User: The target is a thioesterase from Alphaproteobacteria. Which site on it are we looking at with this 64-residue minibinder?

Target sequence: MDERRRFHIRFQATEEDIDELGHVNNAVWVTWIQDVSVAHWLTAARPRDADTYVAMVLRHEVDYRGNIRAGEETFAITWVEGKPRGARYARCVEFKDSNGQTLVAALSQWVLIEKATGKLVRVPAEVAAPFLYETRRKEENE

Starting binder: MKIKLKAERFGAYGYIILYLEVNGKDVKIIINEEKDRVFFSSEGEPEAYRFKNLRALLDFLESL

This is the structural model for those sequences.
Amino acid sequence: MDERRRFHIRFQATEEDIDELGHVNNAVWVTWIQDVSVAHWLTAARPRDADTYVAMVLRHEVDYRGNIRAGEETFAITWVEGKPRGARYARCVEFKDSNGQTLVAALSQWVLIEKATGKLVRVPAEVAAPFLYETRRKEENE
Amino acid sequence: MKIKLKAERFGAYGYIILYLEVNGKDVKIIINEEKDRVFFSSEGEPEAYRFKNLRALLDFLESL
Repeated sequence: MDERRRFHIRFQATEEDIDELGHVNNAVWVTWIQDVSVAHWLTAARPRDADTYVAMVLRHEVDYRGNIRAGEETFAITWVEGKPRGARYARCVEFKDSNGQTLVAALSQWVLIEKATGKLVRVPAEVAAPFLYETRRKEENE
Repeated sequence: MKIKLKAERFGAYGYIILYLEVNGKDVKIIINEEKDRVFFSSEGEPEAYRFKNLRALLDFLESL
């Protein structure tokens, strides 16, 4: 089975996250999408790469399918979708409730920037490797 | 609880990354106090945890 490099994070809503409708504000969900994405990068990237590069978001596409109230938890899972294309890569984020139902789903486009120059750079294969699944057809690794 | 700081780095987005050993286990703490964001992950574990602040993380660690 092909295993994507997935990152899991738990969030709990607090009263500060809640809007007048009694649920997490839609802008807060975008903030959490950013948080999960940054946390995954800083957790999984090689230290040398995290020192050399920064990722910047270009676009979020967000589907709001459900919500939670203060004190309730959501369980985020995120992964890099597919291979980078030049400096760009796609990231998926899903937030689920305790029953496994998707509350919020996002598809984001990110670019890799070299810190020293401020320029977009083609994503090196070594930088991408911690975020992509292993190719099972090329190597038997069980 | 035994805590050893192994390394500290300044990450992107205003985060500080602390590489620690806690009770003999390698852990990573990623923190931005201005944004009330603390992330904690352990060596070999796929899940990370998000906390509002360091106090919340410490309470969690002490409950282990």

Model: The site includes a target strand running from Phe7 to Phe11, a helix bearing Asp35, Val38, Trp41 and Leu42, and another strand at Val54 and Ala55. All structures and binding effects here are computed, not measured. Each variant is compared with the parent sequence, meaning the best design so far.

User: Would Tyr15Arg in the binder help or hurt the interaction with the target?

Model: It is predicted to hurt. The edit swaps an aromatic ring on the binder's second strand for a flexible, charged chain. Neither this variant nor the starting binder can be placed reliably on the target, so contacts cannot explain the result.

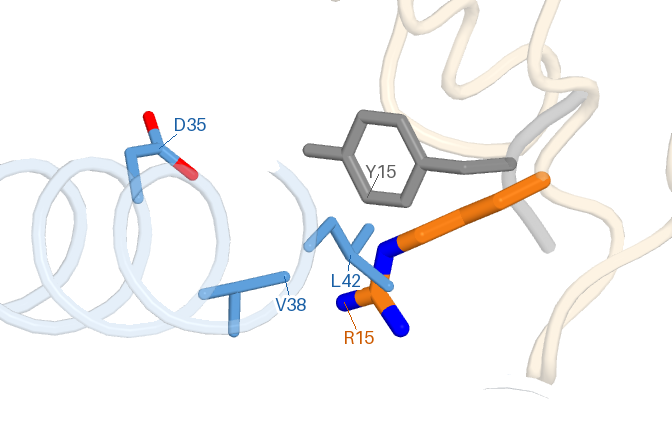
Tyr15Arg near target Asp35, Val38 and Leu42, with the old side chain gray, the new one orange and target residues blue. Dashes in these pictures mark polar contacts in a single prediction; the text goes by what most predictions agree on, which may be fewer bonds.

User: Glu45Asp would impair recognition of the target. True?

Model: Not true; predicted recognition improves, and this variant becomes the parent sequence. The binder now has a credible position on the target. Its Asp45, in a loop, keeps the negative charge on a shorter chain but makes no lasting target contact, so the reason for the gain is unclear.

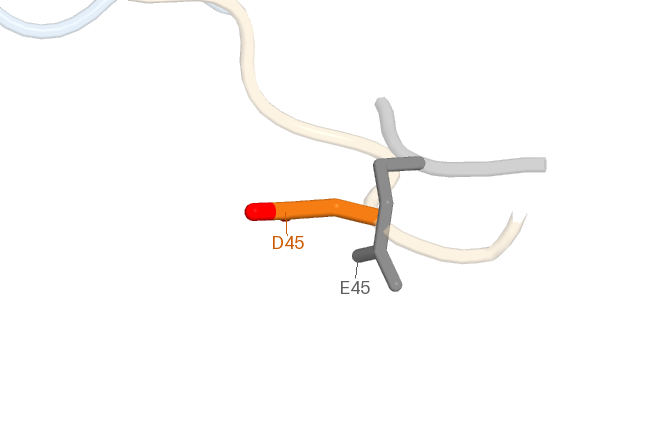
Glu45Asp, with the old binder laid onto the new pose and no target residue close enough to draw.

User: Rate Arg37Lys as positive, negative, or null for affinity.

Model: Negative, the predictions say. On the binder's fourth strand, either residue rests against target Asp35 and forms a salt bridge with it. Arginine's broad guanidinium group may hold that carboxylate better, though the contacts themselves show no difference.

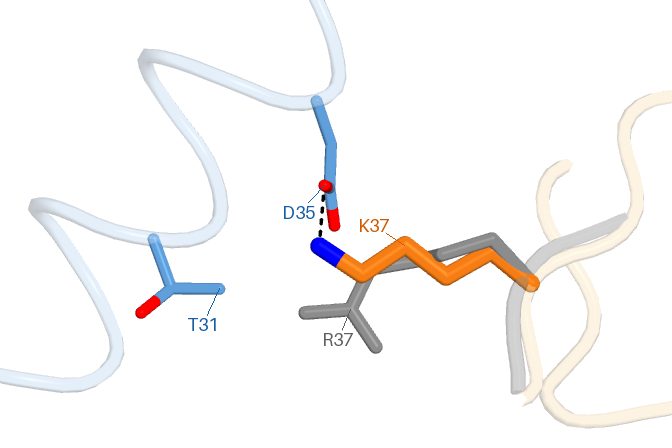
Arg37Lys beside target Thr31 and Asp35.

User: Is Ala12Gly with Ile30Asn deleterious to binding?

Model: No, the pair is predicted to be neutral, and it is not kept. Binder position 12, on the first strand, only grazes the target with either residue, while position 30, on the third, stays against target Leu42. Binder Ile17 loses Leu42, but binder Phe39 and Lys28 gain contacts with it, and binder Tyr13 meets target Trp41. These shifts may offset one another.

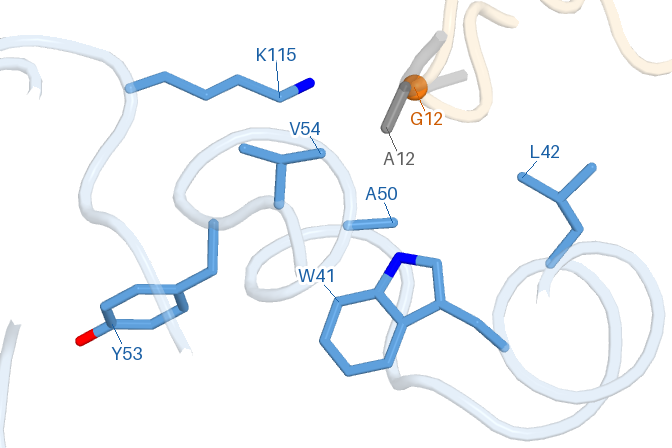
Ala12Gly with target Trp41, Leu42, Ala50, Tyr53, Val54 and Lys115.

User: Would Gly11Ala help or hurt?

Model: Neither, really, in the predictions, so the parent sequence stands. This first-strand binder position just brushes target Leu42 with or without the methyl group. Binder Ile17 loses its packing against Leu42, at no evident cost.

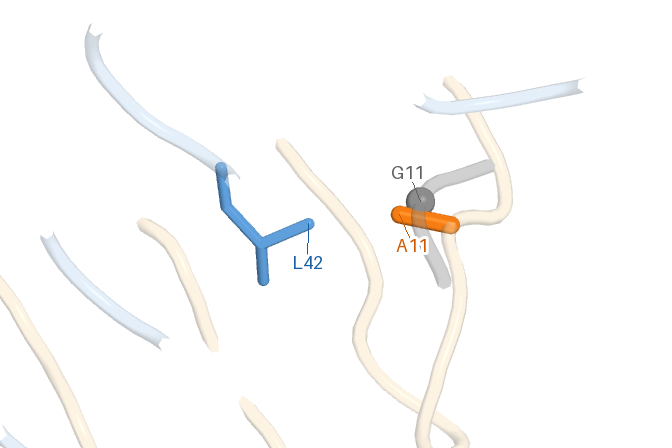
Gly11Ala near target Leu42.

User: Ala12Phe with Pro46Ser would impair recognition. True?

Model: True, predicted recognition is severely impaired. In the parent sequence, binder Ala12 skims target residues including Trp41, Leu42 and Val54, and binder Pro46 lightly touches target His8. The variant has no dependable bound arrangement. A phenyl ring may be too bulky there, or losing proline may loosen the loop; the two effects cannot be separated.

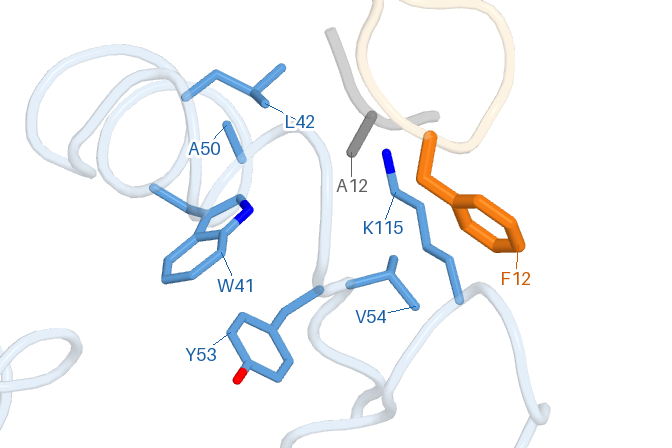
Ala12Phe among target Trp41, Leu42, Ala50, Tyr53, Val54 and Lys115.

User: How does Pro46His rate for affinity: positive, negative, or null?

Model: Negative, as modelled. Where proline only brushes target His8, histidine makes a backbone hydrogen bond to it, and the binder also gains contacts at target Thr43 and Ala44. However, binder Ala48 loses its backbone bond to target Arg10, and binder Glu47 and Arg50 come away from target His8 and Ile9, respectively. Disturbed pairing along the target strand probably outweighs the gains.

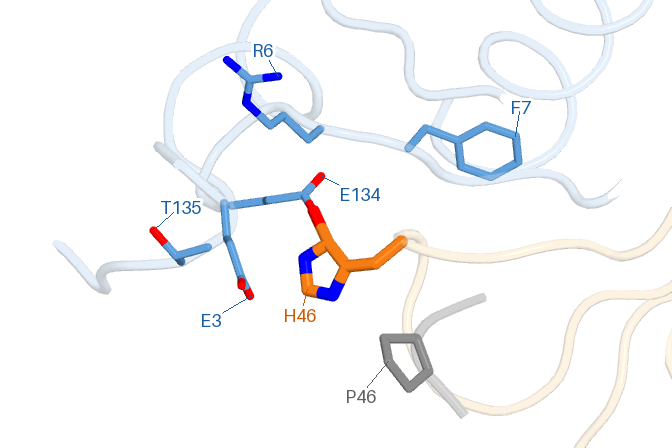
Pro46His, with the old binder laid onto the new pose, near target Glu3, Arg6, Phe7, Glu134 and Thr135.

User: Is Ile30Asn with Arg50Ala deleterious to binding?

Model: No; it is predicted to be highly advantageous, and both edits enter the parent sequence. On the binder's fifth strand, Ala50 gives up arginine's salt bridge to target Asp35 but keeps the backbone bond to target Arg10 and the packing against Ile9 and Phe11. Binder Asn30 still meets target Leu42.

Elsewhere, binder Arg37 gains target Phe11, binder Tyr13 gains target Trp41, and binder Lys28 moves its hydrogen bond from the backbone of target Thr43 to that of Leu42. Binder Ile17 loses Leu42, and binder Lys52 loses a salt bridge to target Glu16. Alanine may relieve crowding between two arginines near target Asp35. That fits the earlier neutral variant containing Ile30Asn, but neither edit is tested alone.

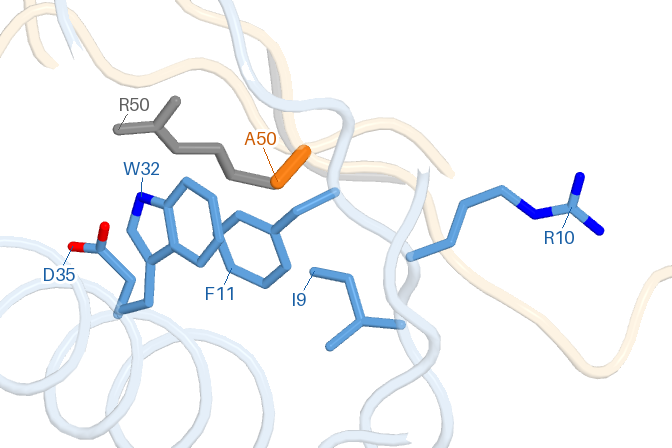
Arg50Ala with target Ile9, Arg10, Phe11, Trp32 and Asp35.

User: Would Leu58Ile help or hurt the interaction?

Model: Neither, really; predicted binding is about the same, and leucine stays. Both hydrophobic residues sit in the binder's helix without consistently touching the target.

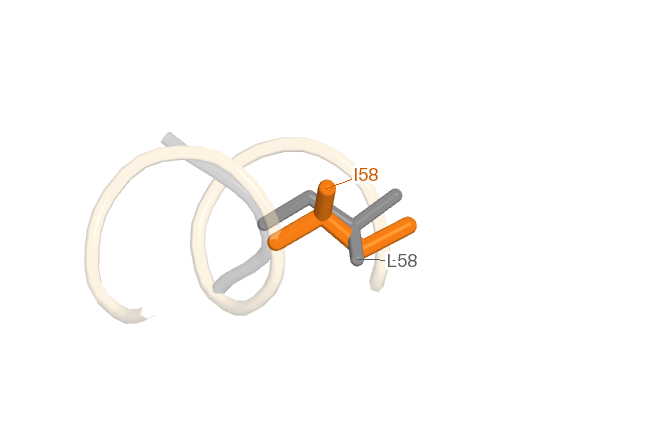
Leu58Ile, with no target residue near enough to show.

User: Asn30Trp would impair recognition. True?

Model: True, recognition is expected to suffer. Binder Trp30 reaches target Thr43 as well as Leu42, but binder Lys28 loses its hydrogen bond to the Leu42 backbone, and binder Phe39 loses its packing there. The large indole seems to gain its contact at its neighbours' expense.

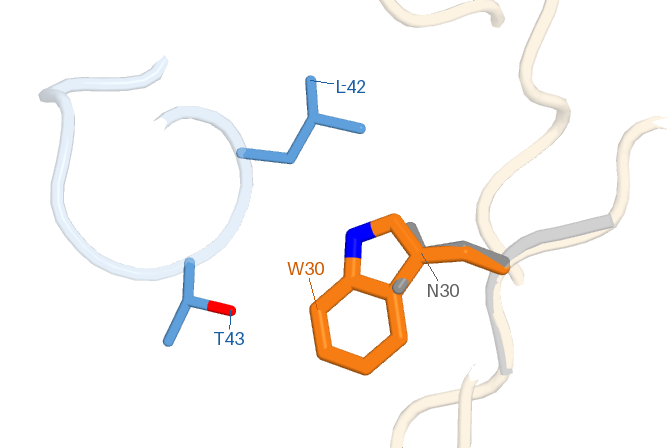
Asn30Trp beside target Leu42 and Thr43.

User: Rate Asn53Ser as positive, negative, or null for affinity.

Model: Null, by prediction, so it is not carried forward. One small polar residue replaces another in a binder loop, and neither has a stable target contact.

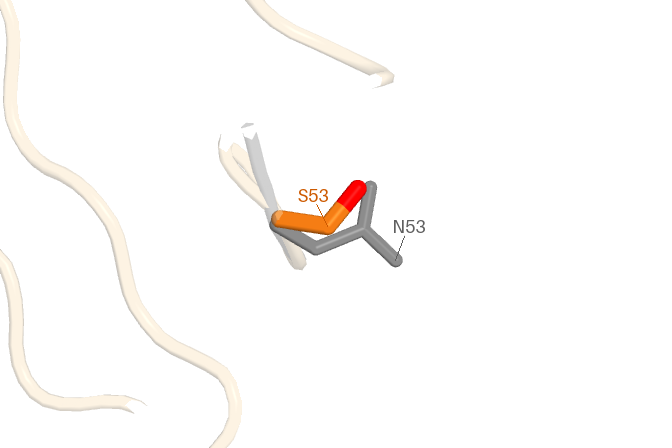
Asn53Ser, with no target residue within drawing range.

User: Is Ile3Leu with Lys28Gln deleterious to binding?

Model: No, the computed effect is neutral, and the parent sequence is unchanged. Binder position 3, on the first strand, does not engage the target with either residue. On the third strand, binder Gln28 hydrogen-bonds to the backbone of target Leu42 just as lysine does, suggesting that this contact needs a donor more than a charge.

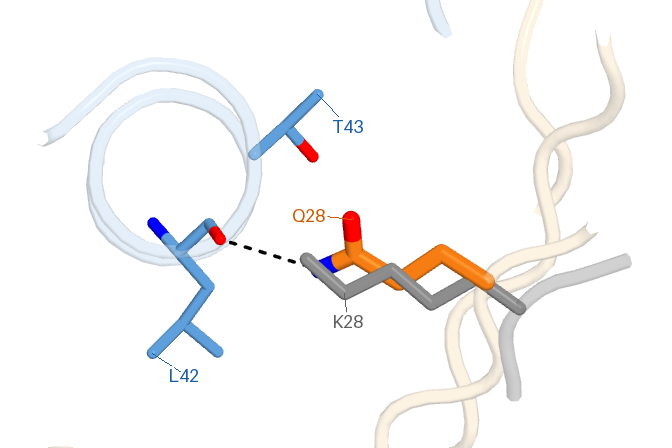
Lys28Gln beside target Leu42 and Thr43.

User: Would Tyr13Arg with Tyr49Glu help or hurt?

Model: Hurt, and badly, in the predictions. Binder Tyr13 reaches from a loop to lie against target Val38, Trp41, Val54 and Ala55, and hydrogen-bonds to the Ala55 backbone. Binder Tyr49, on the fifth strand, rests on target Arg10. With both replaced, the binder has no convincing placement. Putting a charge into the hydrophobic patch is a plausible cause, though losing the ring at position 49 may also matter.

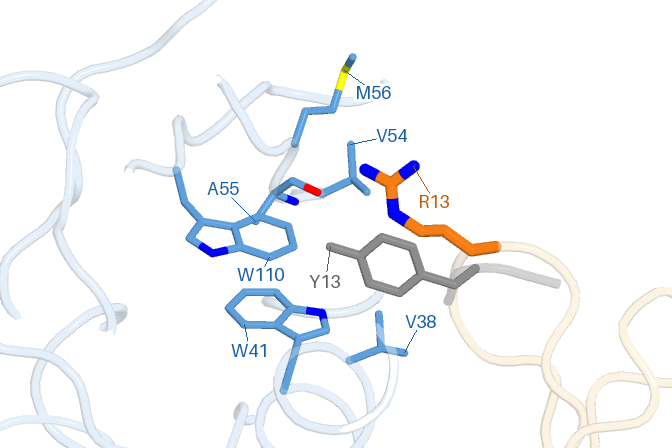
Tyr13Arg, with the variant laid onto the earlier design's pose, among target Val38, Trp41, Val54, Ala55, Met56 and Trp110.

User: Glu47Asn would impair recognition. True?

Model: Not true; predicted recognition stays steady, and the edit is not kept. Binder Glu47, in a loop, touches target His8 and Arg10 and forms a salt bridge with the latter, whereas asparagine merely grazes His8. That bridge apparently adds little, perhaps because water competes for the charges.

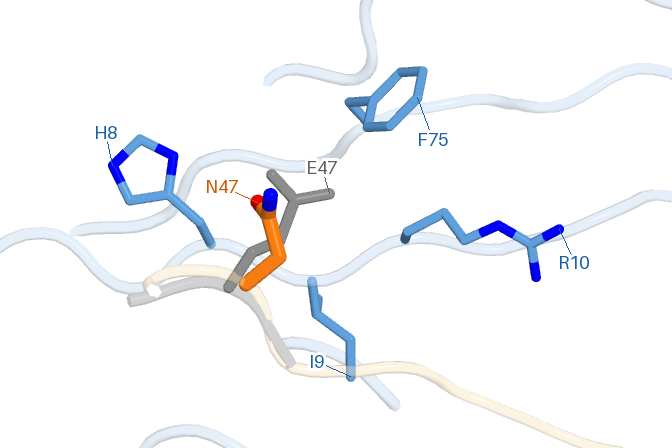
Glu47Asn near target His8, Ile9, Arg10 and Phe75.

User: Rate Tyr13Phe, Tyr15Trp and Ala50Leu together for affinity.

Model: Strongly negative, as predicted, with no reliable docking left. Binder Phe13 lacks the hydroxyl that likely bonds to the backbone of target Ala55. Binder Trp15 enlarges a ring that sits against target Val38 and Leu42, and binder Leu50 adds bulk where alanine meets target Ile9 and Phe11. A lost bond or crowding could be responsible, but no single edit can be blamed.

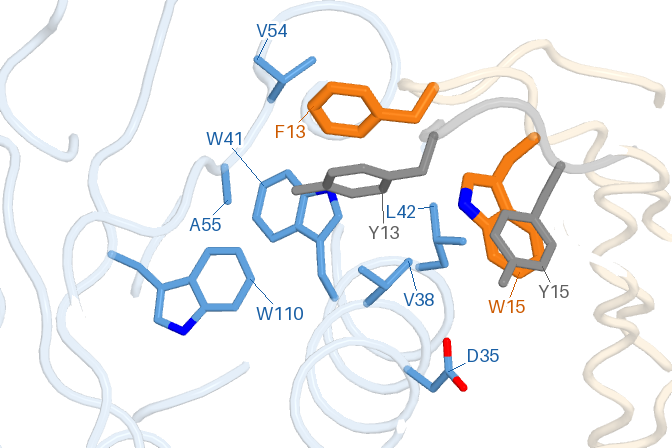
Tyr13Phe and Tyr15Trp with target Asp35, Val38, Trp41, Leu42, Val54, Ala55 and Trp110.

User: Is the combination of Val27Ala, Lys28Gln and Glu47Asp deleterious to binding?

Model: No; it is predicted to be advantageous, and all three edits join the parent sequence. Binder position 27, on the third strand, has no persistent target contact before or after, and binder Gln28 preserves the bond to the backbone of target Leu42. The shorter binder Asp47 keeps its packing and salt bridge with target Arg10 while leaving His8. These contacts do not explain the gain or single out an edit.

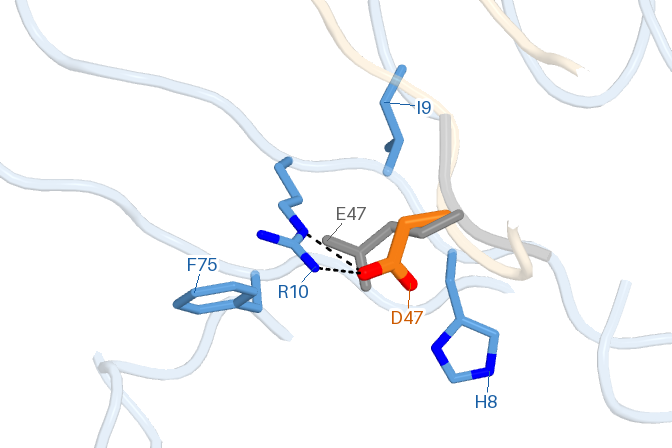
Glu47Asp near target His8, Ile9, Arg10 and Phe75.

User: Would Tyr13Asp with Ala50Leu help or hurt?

Model: It is expected to hurt greatly, and the binder's position becomes uncertain. Aspartate replaces the ring lying against target Val38, Trp41 and Val54 with a charge that is costly to bury. Leucine may crowd target Ile9 and Phe11 and strain the backbone bond to Arg10. Either edit, or both, could account for the loss.

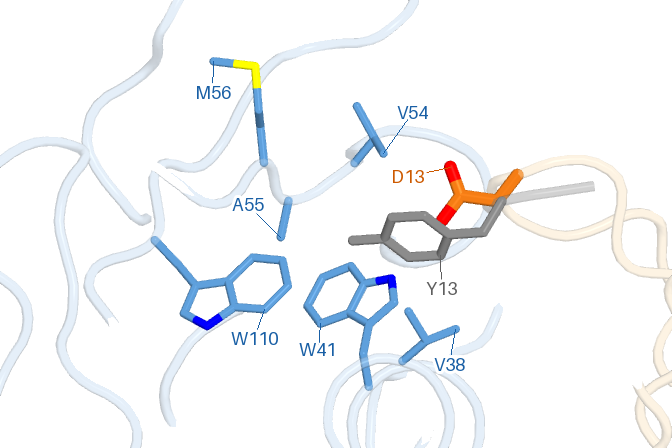
Tyr13Asp among target Val38, Trp41, Val54, Ala55, Met56 and Trp110.

User: Ala12Gly, Glu34Lys and Arg37Lys together would impair recognition. True?

Model: True, modelled recognition is impaired. Binder position 12 remains at the fringe of the interface, and loop position 34 has no firm target contact with either charge. Binder Lys37 keeps the salt bridge to target Asp35 but loses Phe11, while binder Asn30 and Phe39 lose target Leu42. This agrees with the result for Arg37Lys alone, although the other edits may contribute.

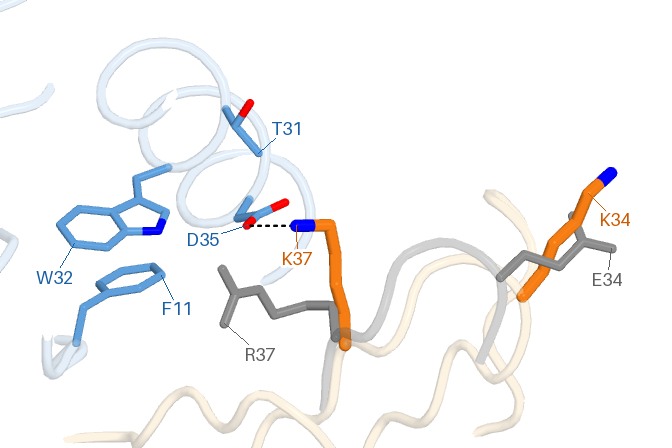
Arg37Lys and Glu34Lys with target Phe11, Thr31, Trp32 and Asp35.

User: Rate Lys4Ile with Gly44Ser as positive, negative, or null for affinity.

Model: Most likely null, going by the predictions, so neither is kept. Binder position 4 is on the first strand and position 44 is in a loop, and neither holds a target contact before or after.

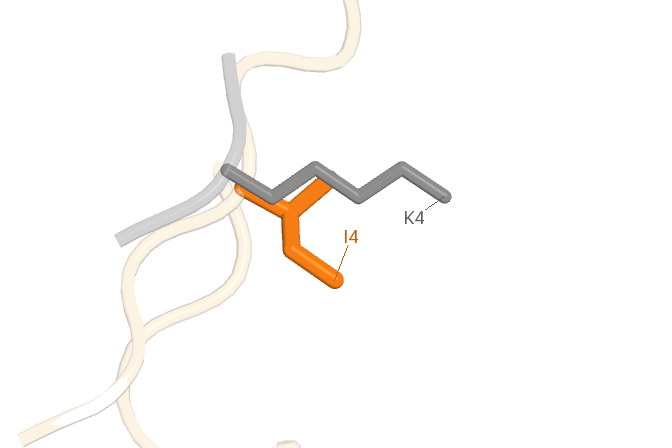
Lys4Ile, with no target residue close enough to appear.

User: Which design is best overall, and what does this target want from a binder?

Model: The best carries Val27Ala, Lys28Gln, Ile30Asn, Glu45Asp, Glu47Asp and Arg50Ala. It is predicted to be far better than the starting binder, with a confidently modelled interface.

Final binder: MKIKLKAERFGAYGYIILYLEVNGKDAQININEEKDRVFFSSEGDPDAYAFKNLRALLDFLESL

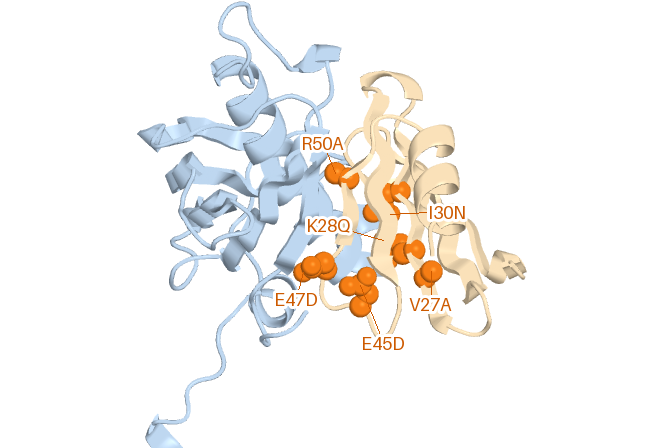
The whole final complex, with the target pale blue, the binder pale orange and side chains that differ from the start as orange spheres.

The predictions favor a binder strand that pairs with the target's. Binder Ala48 and Ala50 supply backbone hydrogen bonds to target His8 and Arg10, and between them pack against target Phe7, Ile9 and Phe11. A small side chain appears to suit position 50. Alongside, binder Tyr49 and Asp47 meet target Arg10, though the charge at 47 seems dispensable.

On the target's hydrophobic patch, they favor binder Tyr13, whose ring meets target Val38, Trp41 and Val54 and which also hydrogen-bonds to the Ala55 backbone. Binder Tyr15, Ile17 and Phe39 provide nonpolar packing around target Leu42, joined by a modestly sized residue at binder position 30 and a hydrogen-bond donor at 28. At binder position 37, arginine is preferred to lysine against target Asp35 and Phe11. Binder Arg9 and Lys52 add salt bridges to target Asp51 and Asp17, respectively, though no edit tests them.

The predictions disfavor the binder edits Tyr15Arg, Asn30Trp, Arg37Lys and Pro46His individually. The largest predicted losses come in variants that replace binder Tyr13 or combine Ala12Phe with Pro46Ser. Those all contain several edits, including Ala50Leu in some, so they argue for caution at these positions without fixing the cause on any one.